# Minibinder variants along a strand edge of CsgC

The binder covers an exposed β-strand edge of the curli assembly protein CsgC, along with part of the neighbouring sheet surface. It is a 75-residue minibinder whose third strand pairs with that edge.

Target sequence: MLLLWLSLSPSGWAGESEPAKEAKVIPKISLNVQQGPTGLSLAPTLQSDQSGVVTFALDLWSQGAGGRSHQRQSGEAELVANRPHGVGRLSLGLACPYQARIRLQLWQGALLLSEIDQTFECPSSP

Starting binder sequence: GPKPEVRDVRFSRGEDTSVLVIENGQLHLELTGYGASFEDVLELVRRDDKFQLDEETWERIKRLAREAYERVRRQ

Folding the sequences together gives this model.
């Protein structure tokens, strides 16, 4: 059949027409944070209505009785339209009190597509 | 999905930081501890984290990180 074709020039020729598809792929970010008195975990997912490759940078800054630290993860994510894609899973043991700031940035080349930046705190017990 | 094995683990110390860098073919991970020892930073890389690393990969990271640390320490 046409299997060999669709692999590339897909419907062929017309593809180069700048299907302005590059116009705007703005993936939705869900951090999926689970926070508790003994720690914090996150399983971020990305979802877009358009397929494409993005790069991500996930930063976690933490401060608590165990000191201060910063973790950074980065890589590529190949998104499939309308399917969630997990990136940068992380779990930390943190005893309250603590503060953690999570920032996840998505890029396409040098273009920042989307960003979420949230802070989580666990105070001392009353 | 297909996870390439860890290819590189590097350790370095700055004025008030310890930094551990871990790379495989798809991911770059950089961990910084402020006023922290090598052991403190290695602890930031969690073995058996149900959302992060499998046990085999974690053991490999610990081994490579120790090797990287020892190389720095001998200077």
């Amino acid at each position: 059949m046409l299997l060999l074709w669709l692999s590339l020039s897909p419907s062929g020729w017309a593809g180069e027409s700048e299907p302005a598809k590059e116009a705007k792929v703005i993936p939705k970010i869900s951090l999926n944070v689970q926070q508790g008195p003994t720690g914090l975990s996150l399983a971020p997912t990305l979802q877009s209505d358009q397929s494409g490759v993005v790069t991500f940078a996930l930063d976690l800054w933490s401060q608590g009785a165990g000191g201060r630290s910063h973790q950074r993860q980065s890589g590529e994510a190949e998104l499939v339209a309308n399917r969630p894609h997990g990136v940068g899973r992380l779990s930390l043991g943190l005893a309250c009190p603590y503060q953690a700031r999570i920032r996840l940035q998505l890029w396409q080349g040098a273009l920042l597509l989307s960003e979420i930046d949230q802070t989580f705190e666990c105070p001392s017990s009353p | 999905g297909p996870k390439p094995e860890v290819r590189d683990v590097r350790f370095s110390r700055g004025e008030d930081t310890s930094v551990l860098v871990i790379e495989n073919g798809q991911l770059h991970l950089e961990l910084t501890g402020y006023g922290a020892s090598f052991e403190d930073v290695l602890e930031l890389v969690r073995r058996d984290d149900k959302f992060q690393l499998d046990e085999e990969t974690w053991e490999r990271i610990k081994r490579l990180a120790r090797e990287a640390y020892e190389r720095v320490r001998r200077q």

In the starting design, binder residues H28, E30, T32 and Y34 form backbone hydrogen bonds with target S74, R72, H70 and R68, respectively. Binder L27 rests against target F56, while binder L29 and L31 both lie against target Q71. Away from the strand, Q52 in a binder loop meets target R89.

All structures and outcomes here are computed predictions of the interface, not measurements. Each variant is built on the baseline, meaning the best design so far, and compared with it.

## The pairing strand and the nearby helix and loop

Variant 1 is Y34K, in binder strand 3. Besides its backbone bond to target R68, the tyrosine lies against target R68, S69 and H70. If Y34K is tested, it should come out behind the baseline. The model finds no reliable placement for this binder, so there are no new contacts to read. A likely reason is that lysine gives up a broad aromatic surface and brings positive charge close to an arginine.

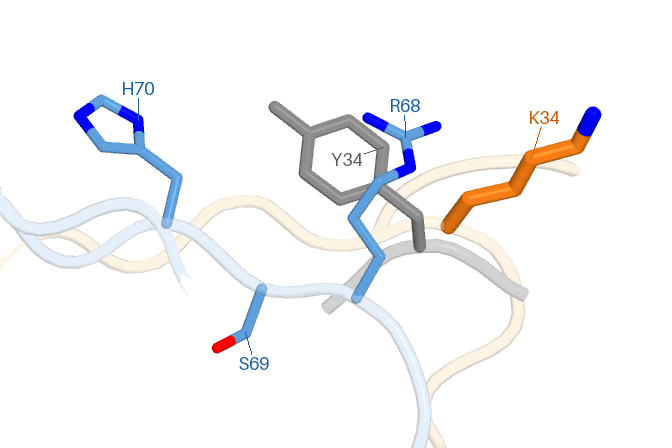
Y34K laid onto the baseline pose, with the old side chain in gray, the new one in orange, and target R68, S69 and H70 in blue. Dashes in these pictures mark polar contacts in a single prediction; the text counts only contacts that most of the models share.

Variant 2 combines L44M and F51Y. Binder L44, in helix 1, only grazes target S69 and L92, and the loop residue F51 has no consistent target contact. The computed verdict on the pair is neutral, so the baseline stays. The binder shifts and M44 settles against target S69, while Y51 finds no lasting partner. The closer contact from methionine brings no evident net benefit.

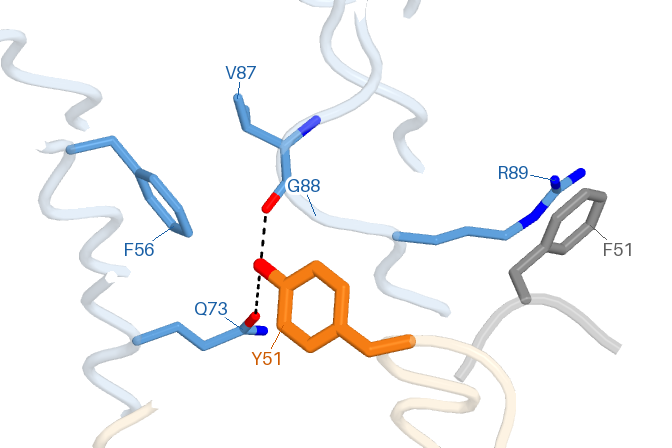
F51Y, with the old binder laid onto the new pose, near target F56, Q73, V87, G88 and R89.

Variant 3 makes F51Y alone, at the same loop position with no regular partner on the target. With F51Y in place, predicted binding is about the same as for the baseline, and the substitution is not kept. The pose moves again, and Y51 brushes target Q73. The added hydroxyl probably matters little because the ring is retained and sits at the margin of the interface.

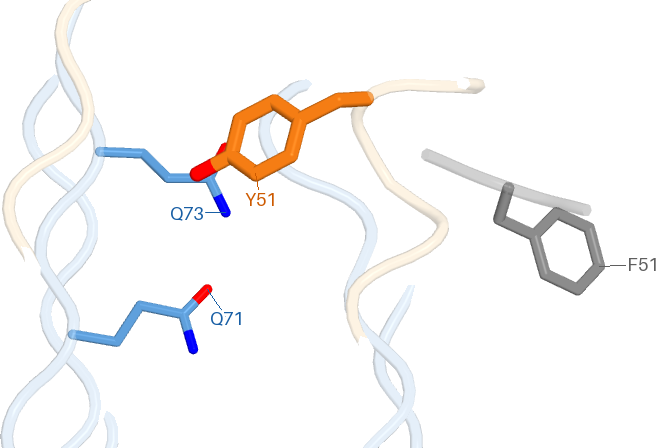
F51Y, with the old binder laid onto the new pose, beside target Q71 and Q73.

Variant 4 carries L29V, E30R and F51G. In the baseline, L29 contacts target Q71, E30 pairs with the backbone of target R72, and F51 makes no stable contact. Against the baseline, this variant loses on predicted affinity. Its placement on the target is uncertain. Valine has a shorter reach, arginine puts a like charge opposite target R72, and glycine may loosen the loop, but these possible costs cannot be separated.

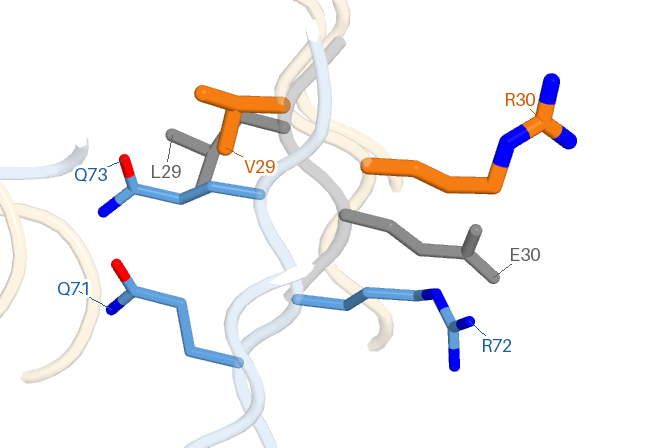
L29V and E30R laid onto the baseline pose, with target Q71, R72 and Q73.

Variant 5, Y34D, replaces the binder ring that covers target R68, S69 and H70. The entry for Y34D is a predicted regression from the baseline. No well-defined complex emerges. Aspartate could in principle attract target R68, yet both charges fare poorly at this position. That suggests the missing ring, and perhaps tyrosine's preference for strands, matters more than the sign of the charge.

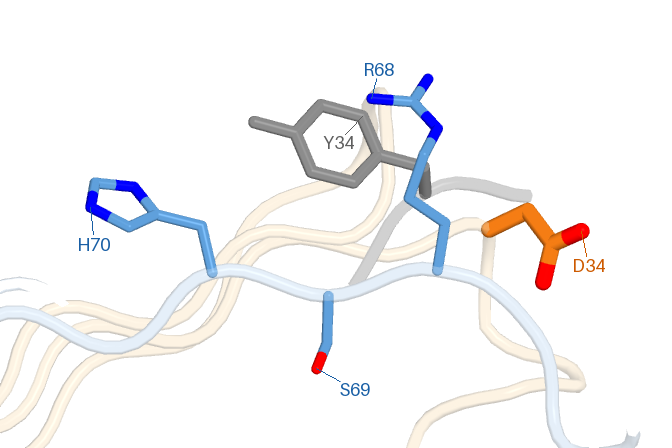
Y34D laid onto the baseline pose, with target R68, S69 and H70.

Variant 6 pairs L31R with D49E. Binder L31 sits against target Q71, and D49 in helix 1 lightly touches target L90 and S91. If this pair is tested, it should trail the baseline. The model cannot dock it with confidence. A long, charged arginine may be hard to fit between the two proteins, although the extra length of glutamate could also be responsible.

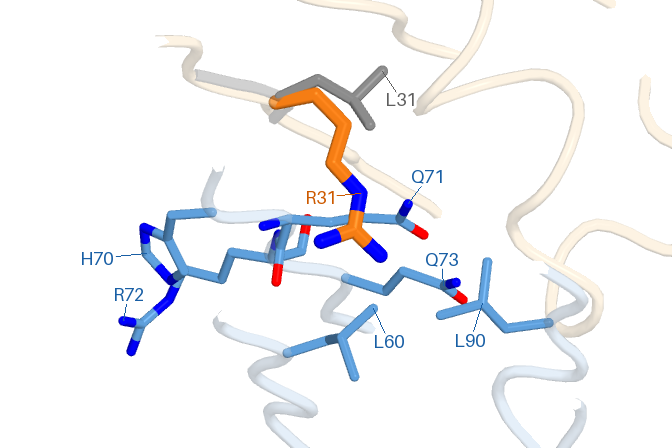
L31R laid onto the baseline pose, among target L60, H70, Q71, R72, Q73 and L90.

Variant 7 is G33S, at a strand 3 glycine that just reaches target R68. The computed verdict is a loss. No dependable pose is found, so contacts do not explain the result. One possibility is that this part of the binder strand needs the small size or backbone freedom of glycine.

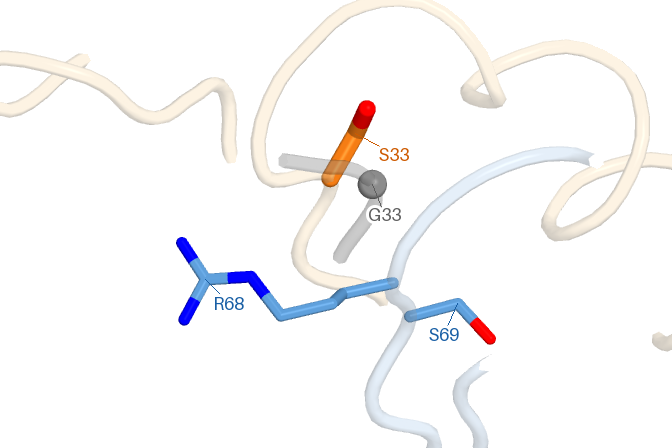
G33S beside target R68 and S69.

## The flanking loops and the adjoining strands

Variant 8, Q52E, changes the binder loop glutamine that leans on target R89. With Q52E in place, binding is expected to be about the same as for the baseline, and the substitution is not carried forward. E52 keeps no steady contact with the target, despite the chance of a salt bridge to R89. The original contact therefore seems to contribute little in this pose.

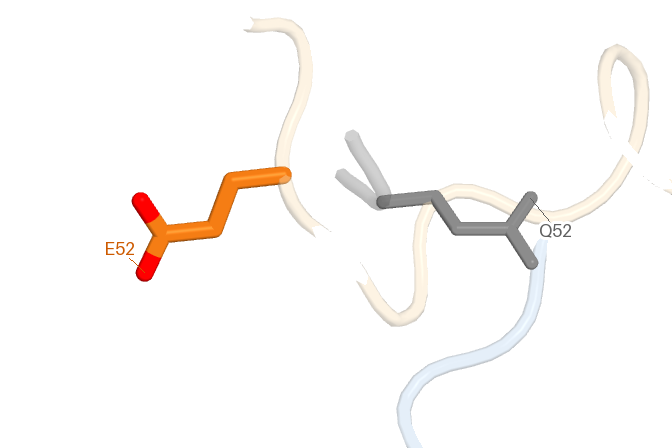
Q52E, with the old binder laid onto the new pose and no target residue close enough to be drawn.

Variant 9 combines Q26I and Q52L. Binder Q26, in the loop before strand 3, skims target S74, G75 and E76, while Q52 meets target R89. Against the baseline, the variant loses on modelled affinity. It has no trustworthy pose. Both substitutions replace a polar amide with an aliphatic group near polar target residues, which may be unfavorable, but neither is tested alone.

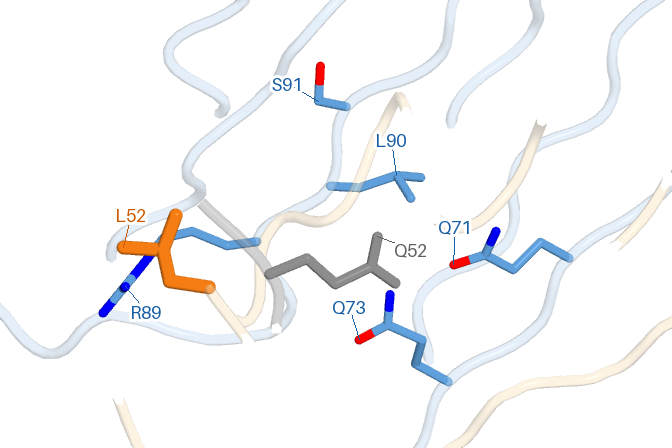
Q52L laid onto the baseline pose, with target Q71, Q73, R89, L90 and S91.

Variant 10 carries H28R, E30S and Y34S. The original residues pair with the backbone of target S74, R72 and R68, and Y34 also spreads over target S69 and H70. The entry for this set is a computed regression from the baseline. The binder's position is left unresolved. Removing the tyrosine ring is a plausible cause, given variants 1 and 5, and the separate effects of H28R and E30S cannot be read here.

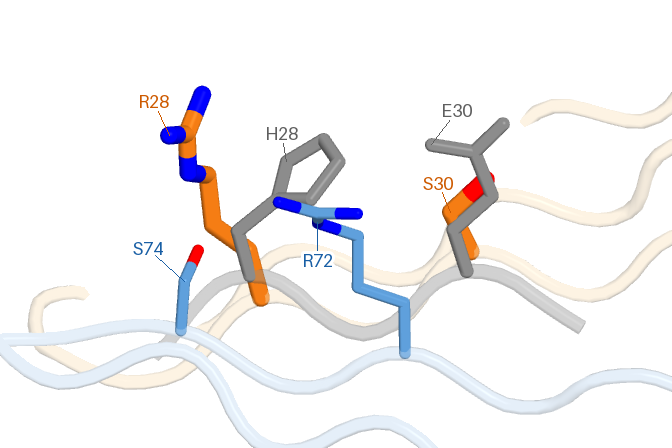
H28R and E30S laid onto the baseline pose, opposite target S74 and R72.

Variant 11 is Q26T, at the loop position in glancing contact with target S74, G75 and E76. If Q26T is tested, it should come out level with the baseline, so it is not kept. The pose shifts, but T26 grazes the same residues. Exchanging one polar side chain for another at the rim apparently changes little.

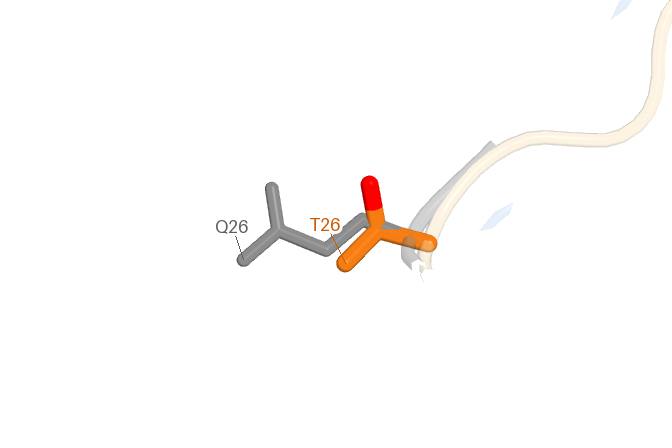
Q26T, with no target residue close enough to be drawn.

Variant 12 pairs L27R with E30H. Binder L27 lies against target F56, and E30 is bonded to the backbone of target R72. The predicted verdict is a loss, and the starting design remains the baseline. The model gives no convincing complex. Arginine is probably a poorer partner than leucine for that hydrophobic ring, and histidine removes a negative charge near target R72. Either could account for the result.

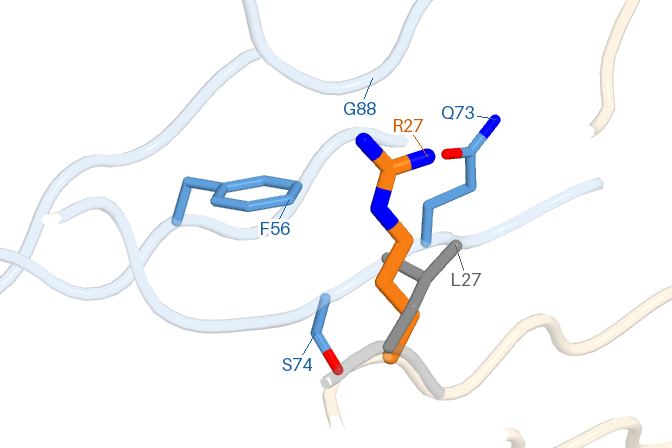
L27R with target F56, Q73, S74 and G88.

Variant 13 is N24L, in binder strand 2, where the asparagine has no regular contact with the target. With N24L in place, predicted binding is stronger than for the baseline, and this variant becomes the new baseline. The pose shifts, yet L24 makes no steady target contact either, so direct contacts do not explain the gain. Leucine may stabilize the binder's own sheet and alter how the pairing strand is presented.

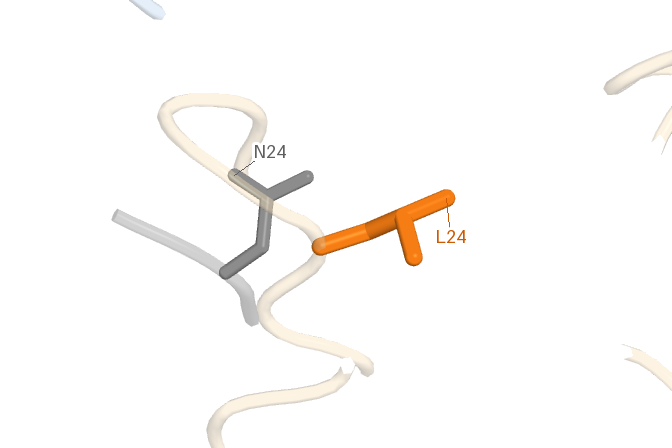
N24L, with no target residue near enough to appear.

## Strand 3 and helix 1 against the target sheet

Variant 14 adds H28Y to the N24L baseline. Binder H28 pairs through its backbone with target S74. Against the baseline, the H28Y variant loses heavily on predicted affinity. No reliable binding arrangement remains. Tyrosine could make the same backbone bond, so the side chain is the likely cause, perhaps because a larger rigid ring fits poorly here.

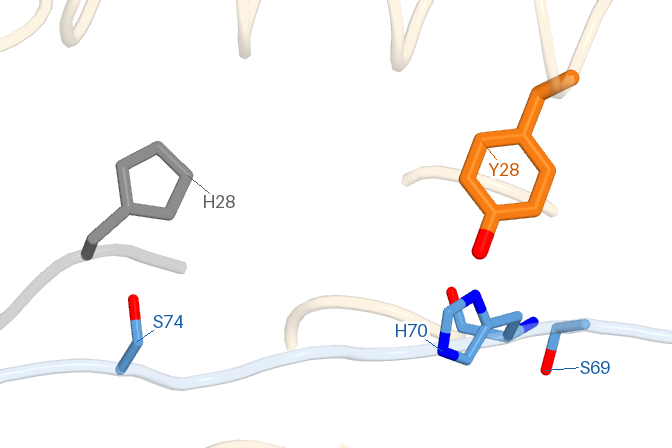
H28Y laid onto the baseline pose, with target S69, H70 and S74.

Variant 15 combines H28R and L29I. In the current baseline, H28 bonds to the backbone of target S74, and L29 rests on target Q73. The entry for this pair is a predicted improvement on the baseline, and both substitutions are carried forward. R28 preserves the backbone bond, while I29 contacts target Q71 as well as Q73. Isoleucine favors strands and is larger than the valine in variant 4, which may help it span both glutamines. Arginine may bend where tyrosine cannot. Neither substitution can take sole credit, and H28R also appears in the less favorable variant 10 with different partners.

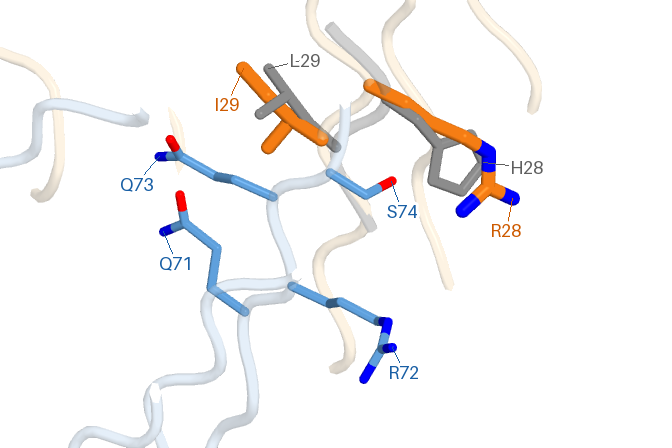
H28R and L29I along target Q71, R72, Q73 and S74.

Variant 16 carries Q26Y, L31A and L44K. Binder Q26 skims target S74, G75 and E76, L31 sits against target Q71, and L44 just reaches target S69. If this set is tested, it should come out far ahead of the baseline, and all three substitutions are kept.

Y26 makes the same light contacts as before, A31 only brushes target H70 and Q71, and K44 lies against target S69. The unchanged binder D49 now forms hydrogen bonds with target Q71 and Q73 and presses against target L90. A reasonable inference is that a smaller residue at binder position 31 opens room for helix 1 to reach the glutamines, which also fits the loss with L31R in variant 6. No variant isolates any of the three, so the gain belongs to the set.

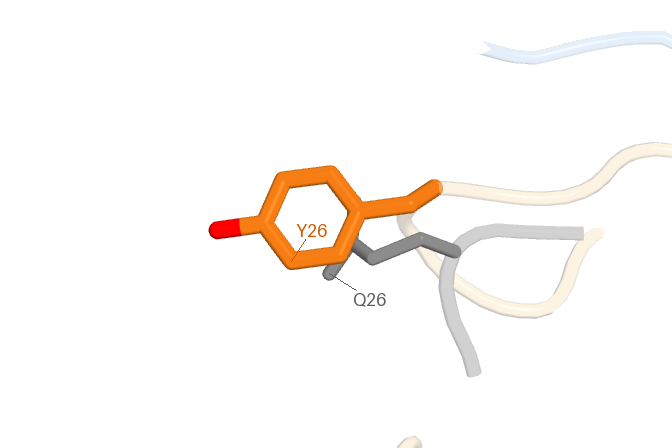
Q26Y, with no target residue within drawing range.

Variant 17 pairs L27N with Y34K, at opposite ends of the pairing strand. Binder L27 contacts target F56, while Y34 bonds to the backbone of target R68 and lies against R68 and S69. The computed verdict is a large loss, and the baseline stands. The binder takes a different pose, in which K34 has no lasting contact. N27 touches target V25 and S48, with hydrogen bonds to S48 and to the backbone of the target's own D49. Removing both large, mostly nonpolar side chains probably unseats the strand, and the new polar bonds do not compensate.

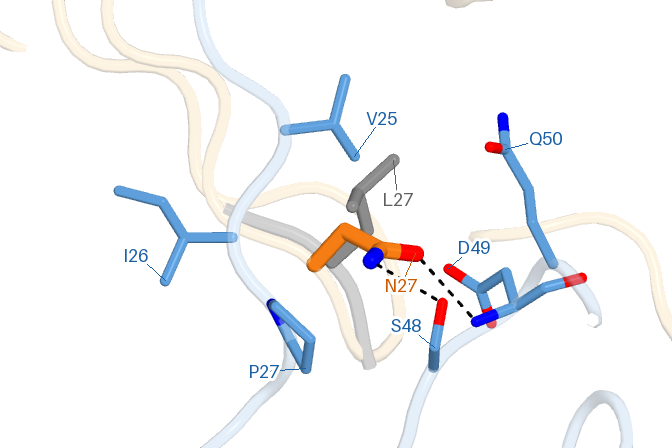
L27N, with the old binder laid onto the new pose, near target V25, I26, P27, S48, D49 and Q50.

Variant 18 is D48I, in binder helix 1. The aspartate makes a backbone hydrogen bond with target S91 and rests against target L92. With D48I in place, predicted binding is far weaker than for the baseline, and the substitution is not kept. I48 instead contacts target Q71 and L90, while binder D49 loses its hydrogen bonds to target Q71 and Q73 and its contact with L90. Isoleucine appears to take its neighbour's place without being able to supply the same polar bonds.

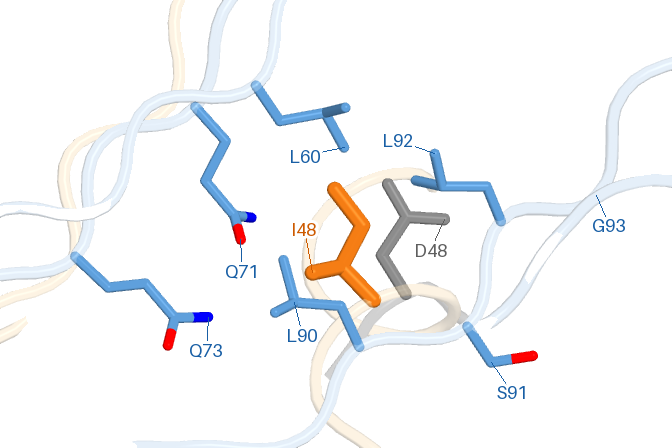
D48I among target L60, Q71, Q73, L90, S91, L92 and G93.

## The whole interface

The best design overall is variant 16, which carries N24L, Q26Y, H28R, L29I, L31A and L44K. Its predicted binding is far stronger than that of the starting design, and its interface is modelled with confidence.

Final binder sequence: GPKPEVRDVRFSRGEDTSVLVIELGYLRIEATGYGASFEDVLEKVRRDDKFQLDEETWERIKRLAREAYERVRRQ

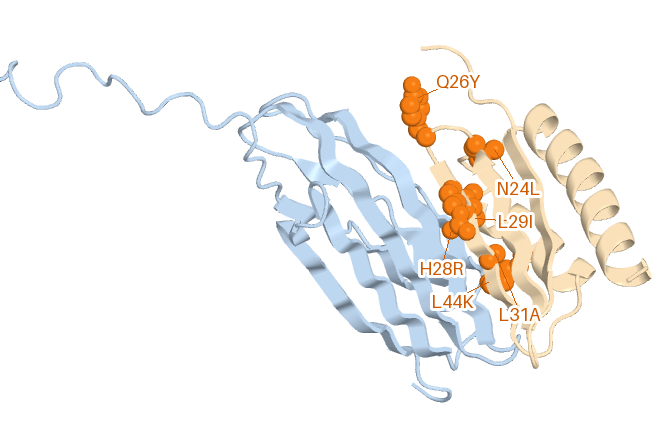
The whole final complex, with the target in pale blue, the binder in pale orange, and side chains that differ from the start as orange spheres.

The predictions favor a binder that extends the target's sheet, with binder positions 28, 30, 32 and 34 pairing along target S74, R72, H70 and R68. They favor a substantial side chain at each end of that strand: leucine at 27 against target F56, and tyrosine at 34 against target R68 and S69. Between them, the best combination has flexible arginine at 28, β-branched isoleucine at 29, glutamate at 30, small alanine at 31 and glycine at 33. Leucine at binder position 24 helps, apparently indirectly.

Beside the strand, the predictions favor a largely polar helix face. Binder K44 meets target S69, D48 holds target S91 and L92, and D49 hydrogen-bonds to target Q71 and Q73. In the following loop, binder F51 lies against target R89 and S91, and Q52 bonds to target Q73 and the backbone of R89.

Single substitutions in the binder argue against a charged residue at 34, serine at 33, tyrosine at 28 and isoleucine at 48. Polar replacements at 27, arginine at 31 and removal of the glutamate at 30 also look unfavorable, though that evidence comes only from combined substitutions.